Nanobody mutations against an archaeal nascent polypeptide-associated complex protein

The target, nascent polypeptide-associated complex protein from Archaea: MIPGMGRGLNPRQLKMLMKRLGIEVEELEGVKRVIIVKEDCELYVEDPSVTIMRTPEGETIQVAGKLKEMPLGSREDAEKEGKREGGVEVPEEDIQLVMDQTGVSRERAIEALKATSGSPAEAILKIMEEG

The starting nanobody binder, numbered sequentially along its chain: ELQLVESGGGLVQAGGSLTVSCAASGRPLSTYNVGWSRQAPGKERELVAVILPSGRIKYADTVKGRFTISRDNAKNTLYLQMNSLKPEDTAMYYCAAFTGTPKDTSYWGQGTQVTVSG

Predicted structure:
């Protein structure tokens, strides 16, 4: 073994050794982002690796990823973006077109546009076929 | 890119004391879980002490009350003070640094031998 060359215990062995010390290691799956809200800014980590280390004395959360500092209010923008399906843009004029042609609510028009990959014609047809 | 170099091992009489050191370079130790492991001939490797980034410290039951781990972030150096040494403490002692996830790379040095006689 060559010390300091970036090689270490395999992950399973390390987890076992930590458990013998009373440290339970839990990897969180499916985390899209971690947001730390400070009084003057927000810190973002997109697609992070998140681990919780649990001991009888308490828990520590470890977050690995690229940290980005953002202005206050960015959390609300990210939540709005996360509600968009598959990166589909839903322009206001398309929403209005679907509403004008079908009489449905704004929320229903957005839903139909997302389900049809942003195609107003197909969204209108989908709504009409439903009913 | 993180490199760890242990020093301070040696021969010591039972009941004696010894401090081993781990000098780190390349990256700050403060961003890792850091600790000491040991391996005696024919034995499994054992993690004897860990400092989490939160500052929380955990010791193996076999060394509680006798060993003290500490870190000097300004010197990027990890220490293990070993008191009331027993022949059972004889082992190669390795400095370890690892991230919070088992998928990530862990680092250790070549080790420093501690031999307790008597």
């Amino acid at each position: 073994m060559i010390p300091g060359m970036g090689r270490g215990l395999n992950p399973r062995q390390l987890k076992m050794l930590m458990k013998r010390l009373g440290i339970e290691v839990e990897e969180l799956e499916g985390v899209k982002r971690v947001i730390i809200v400070k009084e003057d800014c927000e810190l973002y980590v997109e697609d992070p690796s998140v681990t919780i280390m649990r001991t009888p004395e308490g828990e520590t959360i470890q977050v690995a990823g690229k940290l980005k500092e953002m202005p206050l209010g960015s959390r609300e923008d990210a939540e709005k973006e996360g509600k968009r399906e598959g990166g589909v843009e839903v322009p206001e004029e398309d929403i209005q077109l679907v509403m004008d042609q079908t009489g449905v609510s704004r929320e229903r028009a957005i839903e139909a546009l997302k389900a049809t990959s942003g195609s107003p014609a197909e969204a209108i047809l989908k709504i009409m076929e439903e009913g | 890119e993180l490199q760890l170099v242990e020093s301070g091992g040696g021969l010591v009489q039972a009941g004696g004391s010894l401090t081993v050191s781990c000098a780190a370079s390349g990256r700050p130790l403060s961003t890792y879980n850091v600790g000491w492991s040991r391996q005696a001939p024919g034995k499994e490797r054992e993690l004897v002490a860990v400092i989490l980034p939160s500052g929380r410290i955990k010791y193996a039951d076999t060394v509680k009350g006798r060993f003290t781990i500490s870190r000097d972030n300004a010197k990027n150096t990890l220490y293990l003070q070993m008191n009331s040494l027993k022949p059972e403490d004889t082992a190669m002692y390795y400095c370890a640094a690892f991230t919070g996830t088992p998928k990530d790379t862990s680092y250790w040095g070549q080790g420093t031998q501690v031999t307790v006689s008597g």

All structures and effects on binding described here were predicted by computation rather than measured in experiments.

1. Binder Lys103, a CDR3 residue that only grazed target Pro11, was mutated to Asp. The predicted effect on binding was about neutral, so the starting design remained the current lead. Asp103 made no lasting contact, and binder Arg56 lost its hydrogen bond to the backbone of target Glu57. Tolerance of a charge reversal suggested that position 103 contributed little.

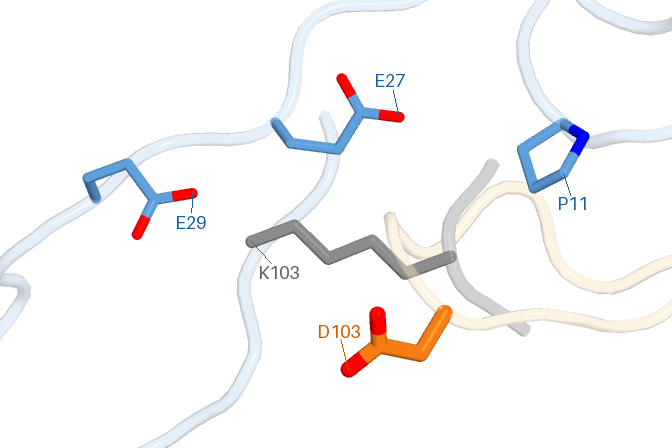
Lys103 to Asp, with the old side chain in gray, the new one in orange, and target Pro11, Glu27 and Glu29 in blue. Each close-up shows one of several predicted models, with close polar atoms joined by dashes; the discussion ignores those that don't recur across predictions.

2. This design combined Lys58 to Arg in CDR2 with Asp104 to Ile in CDR3. Lys58 had rested on target Leu21 and Ile23 and formed a salt bridge with Glu57, while Asp104 had no stable contact. In this binder, the pair was predicted to boost binding, and both mutations were carried forward. Arg58 kept the lysine's contacts and added a hydrogen bond to the backbone of target Leu21. Ile104 settled against target Pro11, Leu14, Lys15 and Glu27. Nearby, binder Thr101 met target Val50, and the backbone of binder Pro102 hydrogen-bonded to target Ser49. The added hydrogen bonds, the new nonpolar packing or both may have helped.

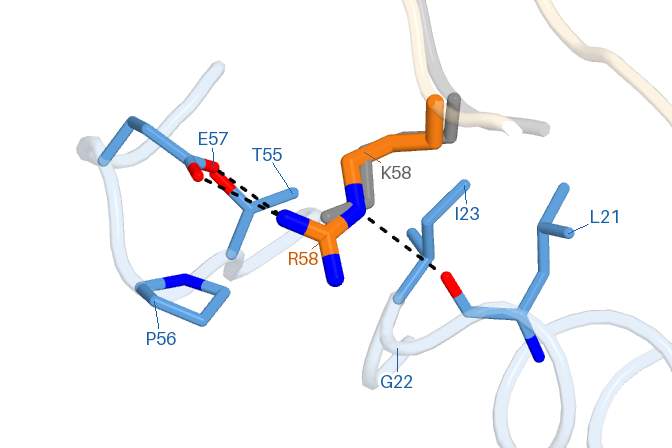
Lys58 to Arg, shown with target Leu21, Ile23 and Glu57.

3. The binder mutations were Arg58 to Ser and, in CDR3, Phe98 to Tyr. Arg58 had engaged target Leu21, Ile23 and Glu57, and Phe98 had lain against the target's helical residues Leu14 and Met18. When evaluated, the pair hurt predicted binding severely and was dropped. No reliable bound arrangement emerged. Serine may have been too short to replace arginine, or the tyrosine hydroxyl may have fitted poorly among nonpolar side chains.

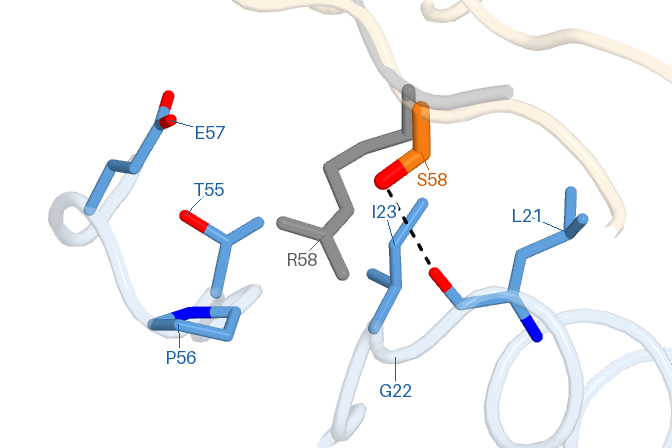
Arg58 to Ser, shown with target Leu21, Ile23 and Glu57.

4. Binder Lys103, which had no persistent target contact in the current lead, was mutated to Ala. As modeled, this appeared to leave binding essentially unaffected, and the lead stood. Ala103 also stayed clear of the target. As in design 1, the lysine seemed dispensable.

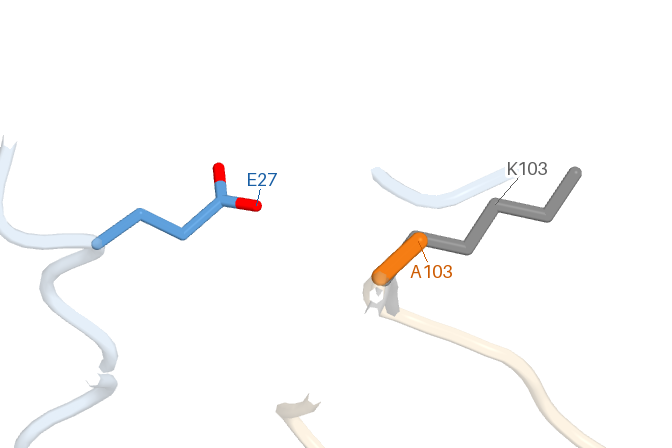
Lys103 to Ala, shown with target Glu27.

5. Arg58 to Tyr was paired with Pro102 to Tyr in the binder. The arginine had bridged target Leu21 and Glu57, and the proline's backbone had hydrogen-bonded to target Ser49. With both tyrosines in place, the target was predicted to be engaged far less well than by the current lead. The binder could not be placed with confidence. Loss of the salt bridge, crowding by the rings and a less rigid CDR3 were all possible causes.

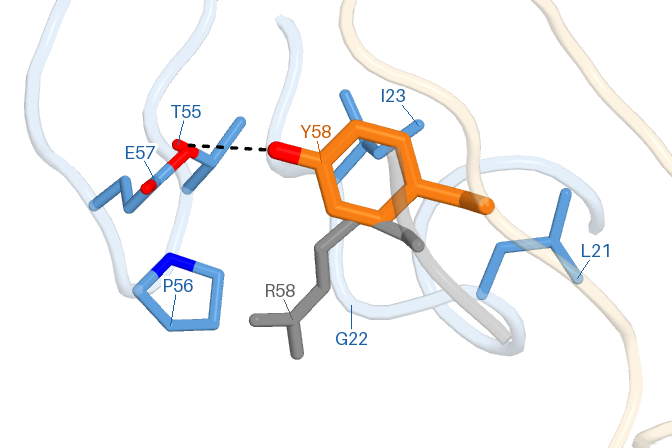
Arg58 to Tyr, shown with target Leu21, Thr55, Pro56 and Glu57.

6. The next mutation was Pro53 to Ala in CDR2, where the proline had leaned on target Thr60. Relative to the current lead, predicted affinity was raised, and Ala53 was kept. The alanine only brushed target Gln62, but its binder neighbor Ser54 now packed against target Thr60 and hydrogen-bonded to it. The benefit was probably indirect, with removal of the proline ring letting the loop bring Ser54 into position.

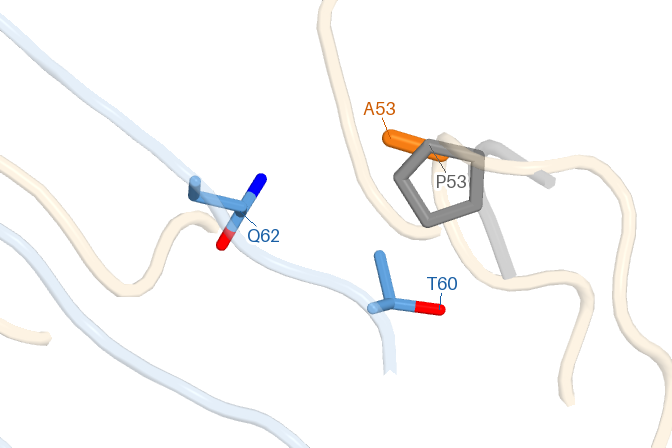
Pro53 to Ala, shown with target Thr60 and Gln62.

7. This design carried Arg56 to Ser in CDR2 and Thr101 to Pro in CDR3. Arg56 had touched target Thr55, Glu57 and Gly58, with a hydrogen bond to the Glu57 backbone. Thr101 had covered target strand residues Ser49, Val50, Thr51, Gln62 and Ala64. The computed effect on binding was unfavorable, and neither mutation was kept. Ser56 lost hold of the target, Pro101 no longer reached Val50, and the backbone hydrogen bonds from binder Gly100 to target Thr51 and from binder Pro102 to target Ser49 disappeared. New polar contacts from binder Lys103 and Ile104 to target Glu27 apparently did not compensate.

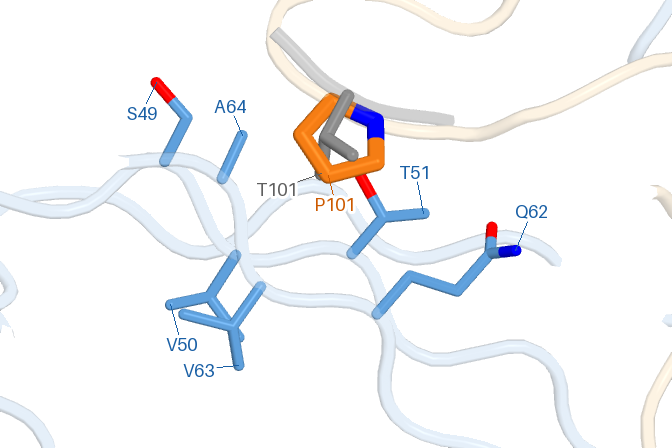
Thr101 to Pro, shown with target Ser49, Val50, Thr51 and Gln62.

8. Binder Gly100 in CDR3, whose backbone had hydrogen-bonded to target Thr51 and Gln62, was mutated to Gln. In this binder, the mutation reduced predicted binding and was set aside. Gln100 kept the Thr51 bond, packed against target Thr51, Met53 and Gln62, and hydrogen-bonded to Gln62, as did binder Thr101. However, binder Asn33 lost target Met53, and binder Ser54 lost target Thr60. Making room for a side chain here seemed to cost contacts elsewhere.

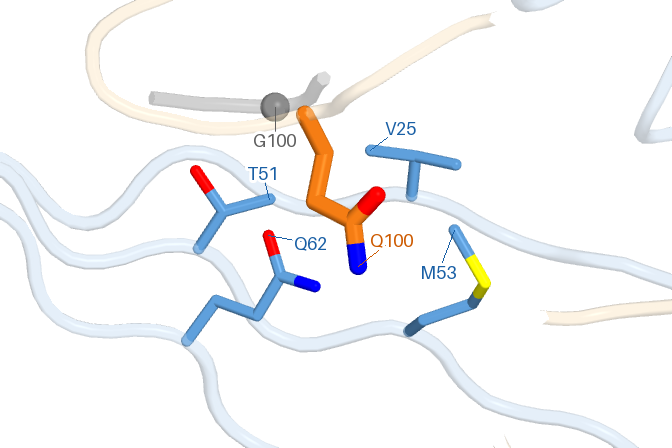
Gly100 to Gln, shown with target Val25, Thr51, Met53 and Gln62.

9. Two CDR3 neighbors changed together, Ile104 to Tyr and Thr105 to Tyr. Ile104 had sat among target Pro11, Leu14, Lys15 and Glu27, while Thr105 had only skimmed Leu14. On evaluation, the pair hurt computed binding, so the lead was unchanged. Tyr105 reached target Leu9, Asn10 and Pro11, but Tyr104 retained just a light touch on Pro11, and binder Pro102 lost its bond to target Ser49. The aromatic ring may have been too large for the site that isoleucine filled.

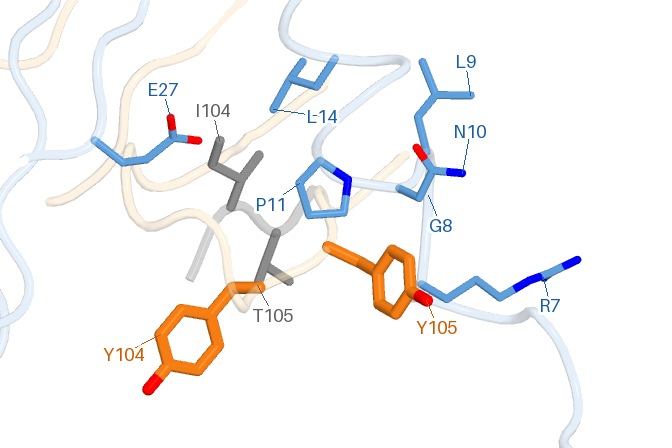
Ile104 to Tyr and Thr105 to Tyr, shown with target Leu9, Asn10, Pro11, Leu14 and Glu27.

10. Gly100 to Ala was combined with Ile104 to Asp in the binder. The glycine backbone had bonded to target Thr51 and Gln62, and the isoleucine had occupied the patch around target Pro11 and Leu14. The modeled pair appeared to impair binding and was not retained. Ala100 touched target Thr51 and Met53 but made neither hydrogen bond, and Asp104 found no steady partner. Binder Thr101 and Pro102 lost contacts too. Either mutation could have loosened CDR3.

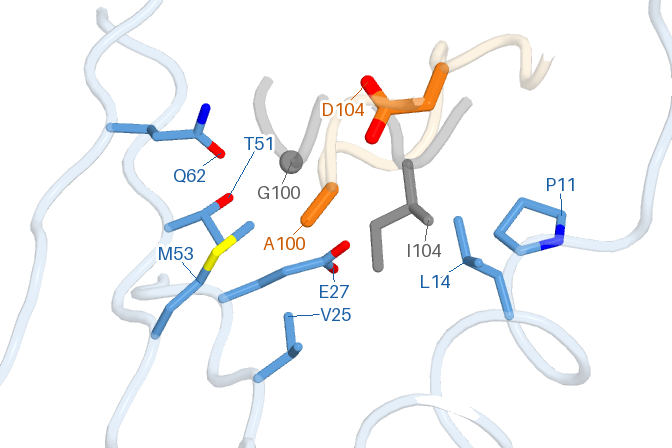
Gly100 to Ala and Ile104 to Asp, shown with target Pro11, Leu14, Thr51, Met53 and Gln62.

11. CDR2 received Leu52 to Phe and Arg56 to Ile. Leu52 had made only glancing contact with target Met18, Ile23, Met53, Thr55 and Thr60, while Arg56 had lain along target Thr55, Glu57 and Gly58. With these mutations in place, the target was predicted to be engaged better than by the current lead, and this design replaced it. Phe52 packed against target Ile23, Met53, Thr55 and Thr60, and Ile56 against Glu57, Gly58 and Glu59. Binder Ser106 and Trp108 gained contacts on the target helix, while binder Asn33 left target Met53 and binder Arg58 left target Ile23. The ring plausibly filled space that leucine had left open, although its contribution could not be separated from that of Ile56.

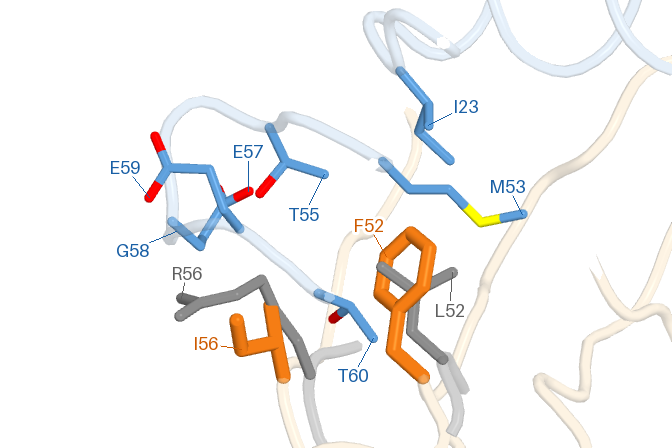
Arg56 to Ile and Leu52 to Phe, shown with target Ile23, Met53, Thr55 and Glu57 through Thr60.

12. The next binder mutations were Ile56 to Thr and Phe98 to Ala. Ile56 had rested on target Glu57 through Glu59, and Phe98 on target Leu14, Met18 and Met53. Relative to the current lead, predicted affinity was lowered sharply, and the pair was discarded. There was no dependable model of the complex to inspect. Removing a ring that spanned the target's helix and strand may have left a cavity, but Thr56 could also have contributed.

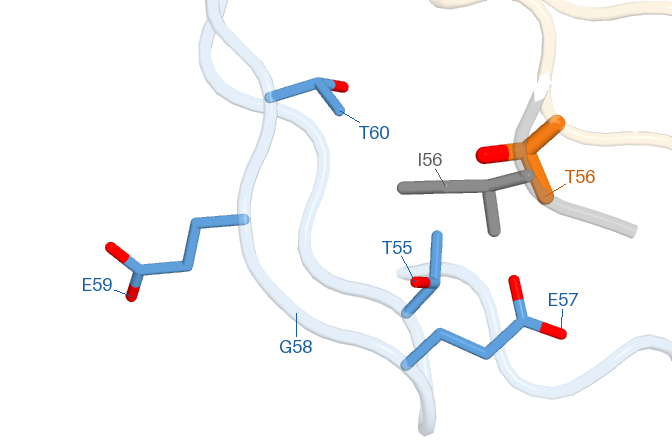
Ile56 to Thr, shown with target Glu57, Gly58 and Glu59.

13. Ile56 to Lys accompanied Gly100 to Leu, altering the binder residues that had touched target Glu57 through Glu59 and bonded to target Thr51 and Gln62, respectively. The predicted effect on binding was unfavorable, and the lead held. Lys56 made no stable contact despite the nearby glutamates. Leu100 kept only the Thr51 bond and reached target Met18, Val25 and Met53, while binder Phe52 traded target Thr55 and Thr60 for Met18. As with Gln and Ala, added bulk at position 100 may have displaced other contacts.

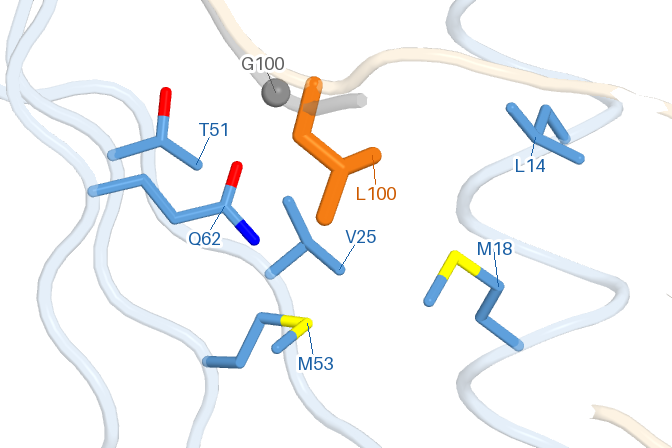
Gly100 to Leu, shown with target Met18, Val25, Thr51 and Met53.

14. This design joined Ile56 to Thr with Thr101 to Pro. Binder Ile56 had lain along target Glu57 through Glu59, and binder Thr101 across target Ser49, Val50, Thr51 and Gln62. In this binder, the combination greatly reduced predicted binding and was rejected. Its position on the target was too uncertain to assign contacts. Proline restricts the backbone and lacks an amide hydrogen, so it may have distorted CDR3, while Thr56 offered less nonpolar surface.

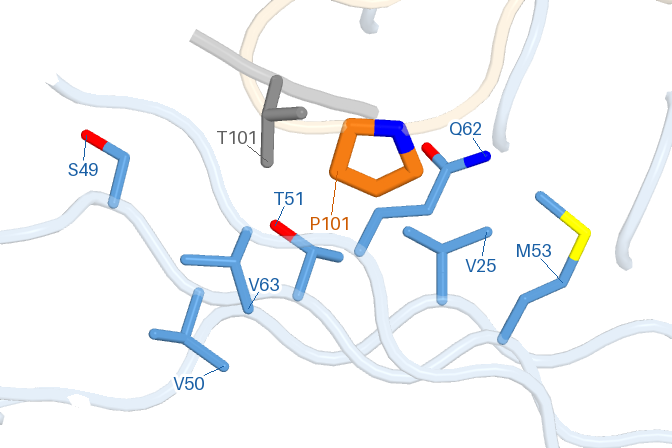
Thr101 to Pro, shown with target Ser49, Val50, Thr51 and Gln62.

15. Asn33 to Ile in CDR1 was tried with Thr101 to Pro. Asn33 had hydrogen-bonded to target Gln62, which binder Thr101 had also touched, along with target Ser49 through Thr51. When evaluated, the pair hurt predicted binding badly, leaving the lead in place. No trustworthy complex was obtained. An isoleucine side chain cannot hydrogen-bond, so the two mutations may have undermined the same part of the interface.

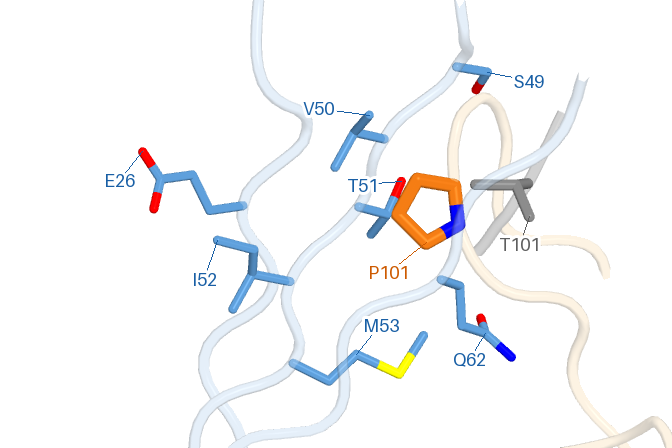
Thr101 to Pro, overlaid on the earlier design's pose, with target Ser49, Val50, Thr51 and Gln62.

16. Arg58 to Lys and Ile104 to Asp restored two of the binder's starting residues. Arg58 had contacted target Leu21, Thr55, Pro56 and Glu57, and Ile104 had contacted target Pro11, Leu14, Lys15 and Glu27. As modeled, the pair appeared to impair binding greatly and was not kept. Lys58 retained the Glu57 salt bridge and touched Leu21 and Ile23, but lacked the hydrogen bond to the Leu21 backbone. Asp104 disengaged, and binder Phe98, Gly100 and Thr101 also lost contacts. Mirroring design 2, this suggested that charge alone was insufficient at position 58, that aspartate was ill suited to a partly nonpolar patch beside target Glu27, or both.

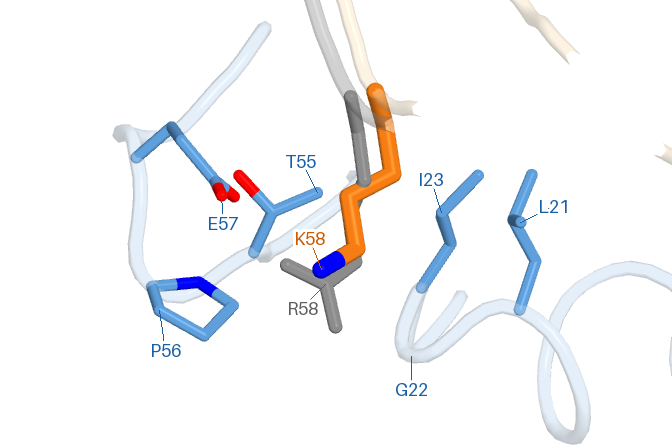
Arg58 to Lys, shown with target Leu21, Ile23, Thr55, Pro56 and Glu57.

Design 11 was the best overall, with predicted binding far better than that of the starting nanobody. It carried Leu52 to Phe, Pro53 to Ala, Arg56 to Ile, Lys58 to Arg and Asp104 to Ile.

Its sequence was: ELQLVESGGGLVQAGGSLTVSCAASGRPLSTYNVGWSRQAPGKERELVAVIFASGIIRYADTVKGRFTISRDNAKNTLYLQMNSLKPEDTAMYYCAAFTGTPKITSYWGQGTQVTVSG

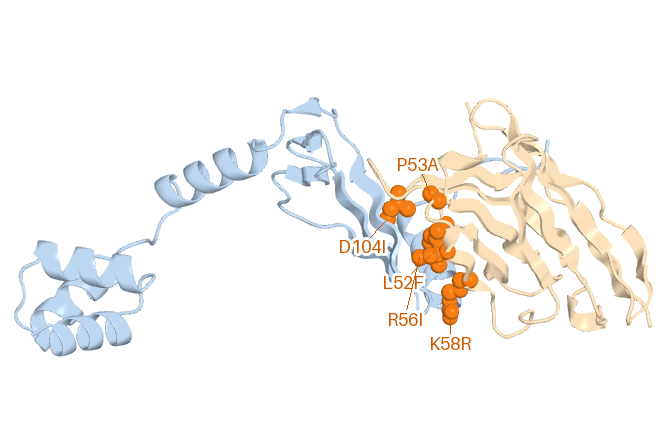
The whole final complex, with the target in pale blue, the binder in pale orange and the side chains that differ from the start as orange spheres.

The predictions favored a binder that covered the target's helical face with nonpolar side chains and met its strands with hydrogen bonds. Binder Phe98 and Ile104 served the first role, alongside the unvaried Leu47, Val50 and Trp108. Binder Asn33, Ser54 and the backbones of Gly100 and Pro102 served the second, with Thr101 packed against the strands. In CDR2, the preferred combination was an aromatic ring at 52, alanine rather than proline at 53, a branched nonpolar residue at 56, and arginine at 58 to reach both target Leu21 and Glu57. Binder position 103 tolerated positive, neutral and negative side chains.

The predictions disfavored adding a side chain at binder position 100. They also disfavored designs with isoleucine at 33, proline at 101, aspartate or tyrosine at 104, or replacements for Arg58 or Phe98, although these were seen only in paired mutations. Above all, they favored added packing that left the CDR3 backbone hydrogen bonds to the target's strands intact.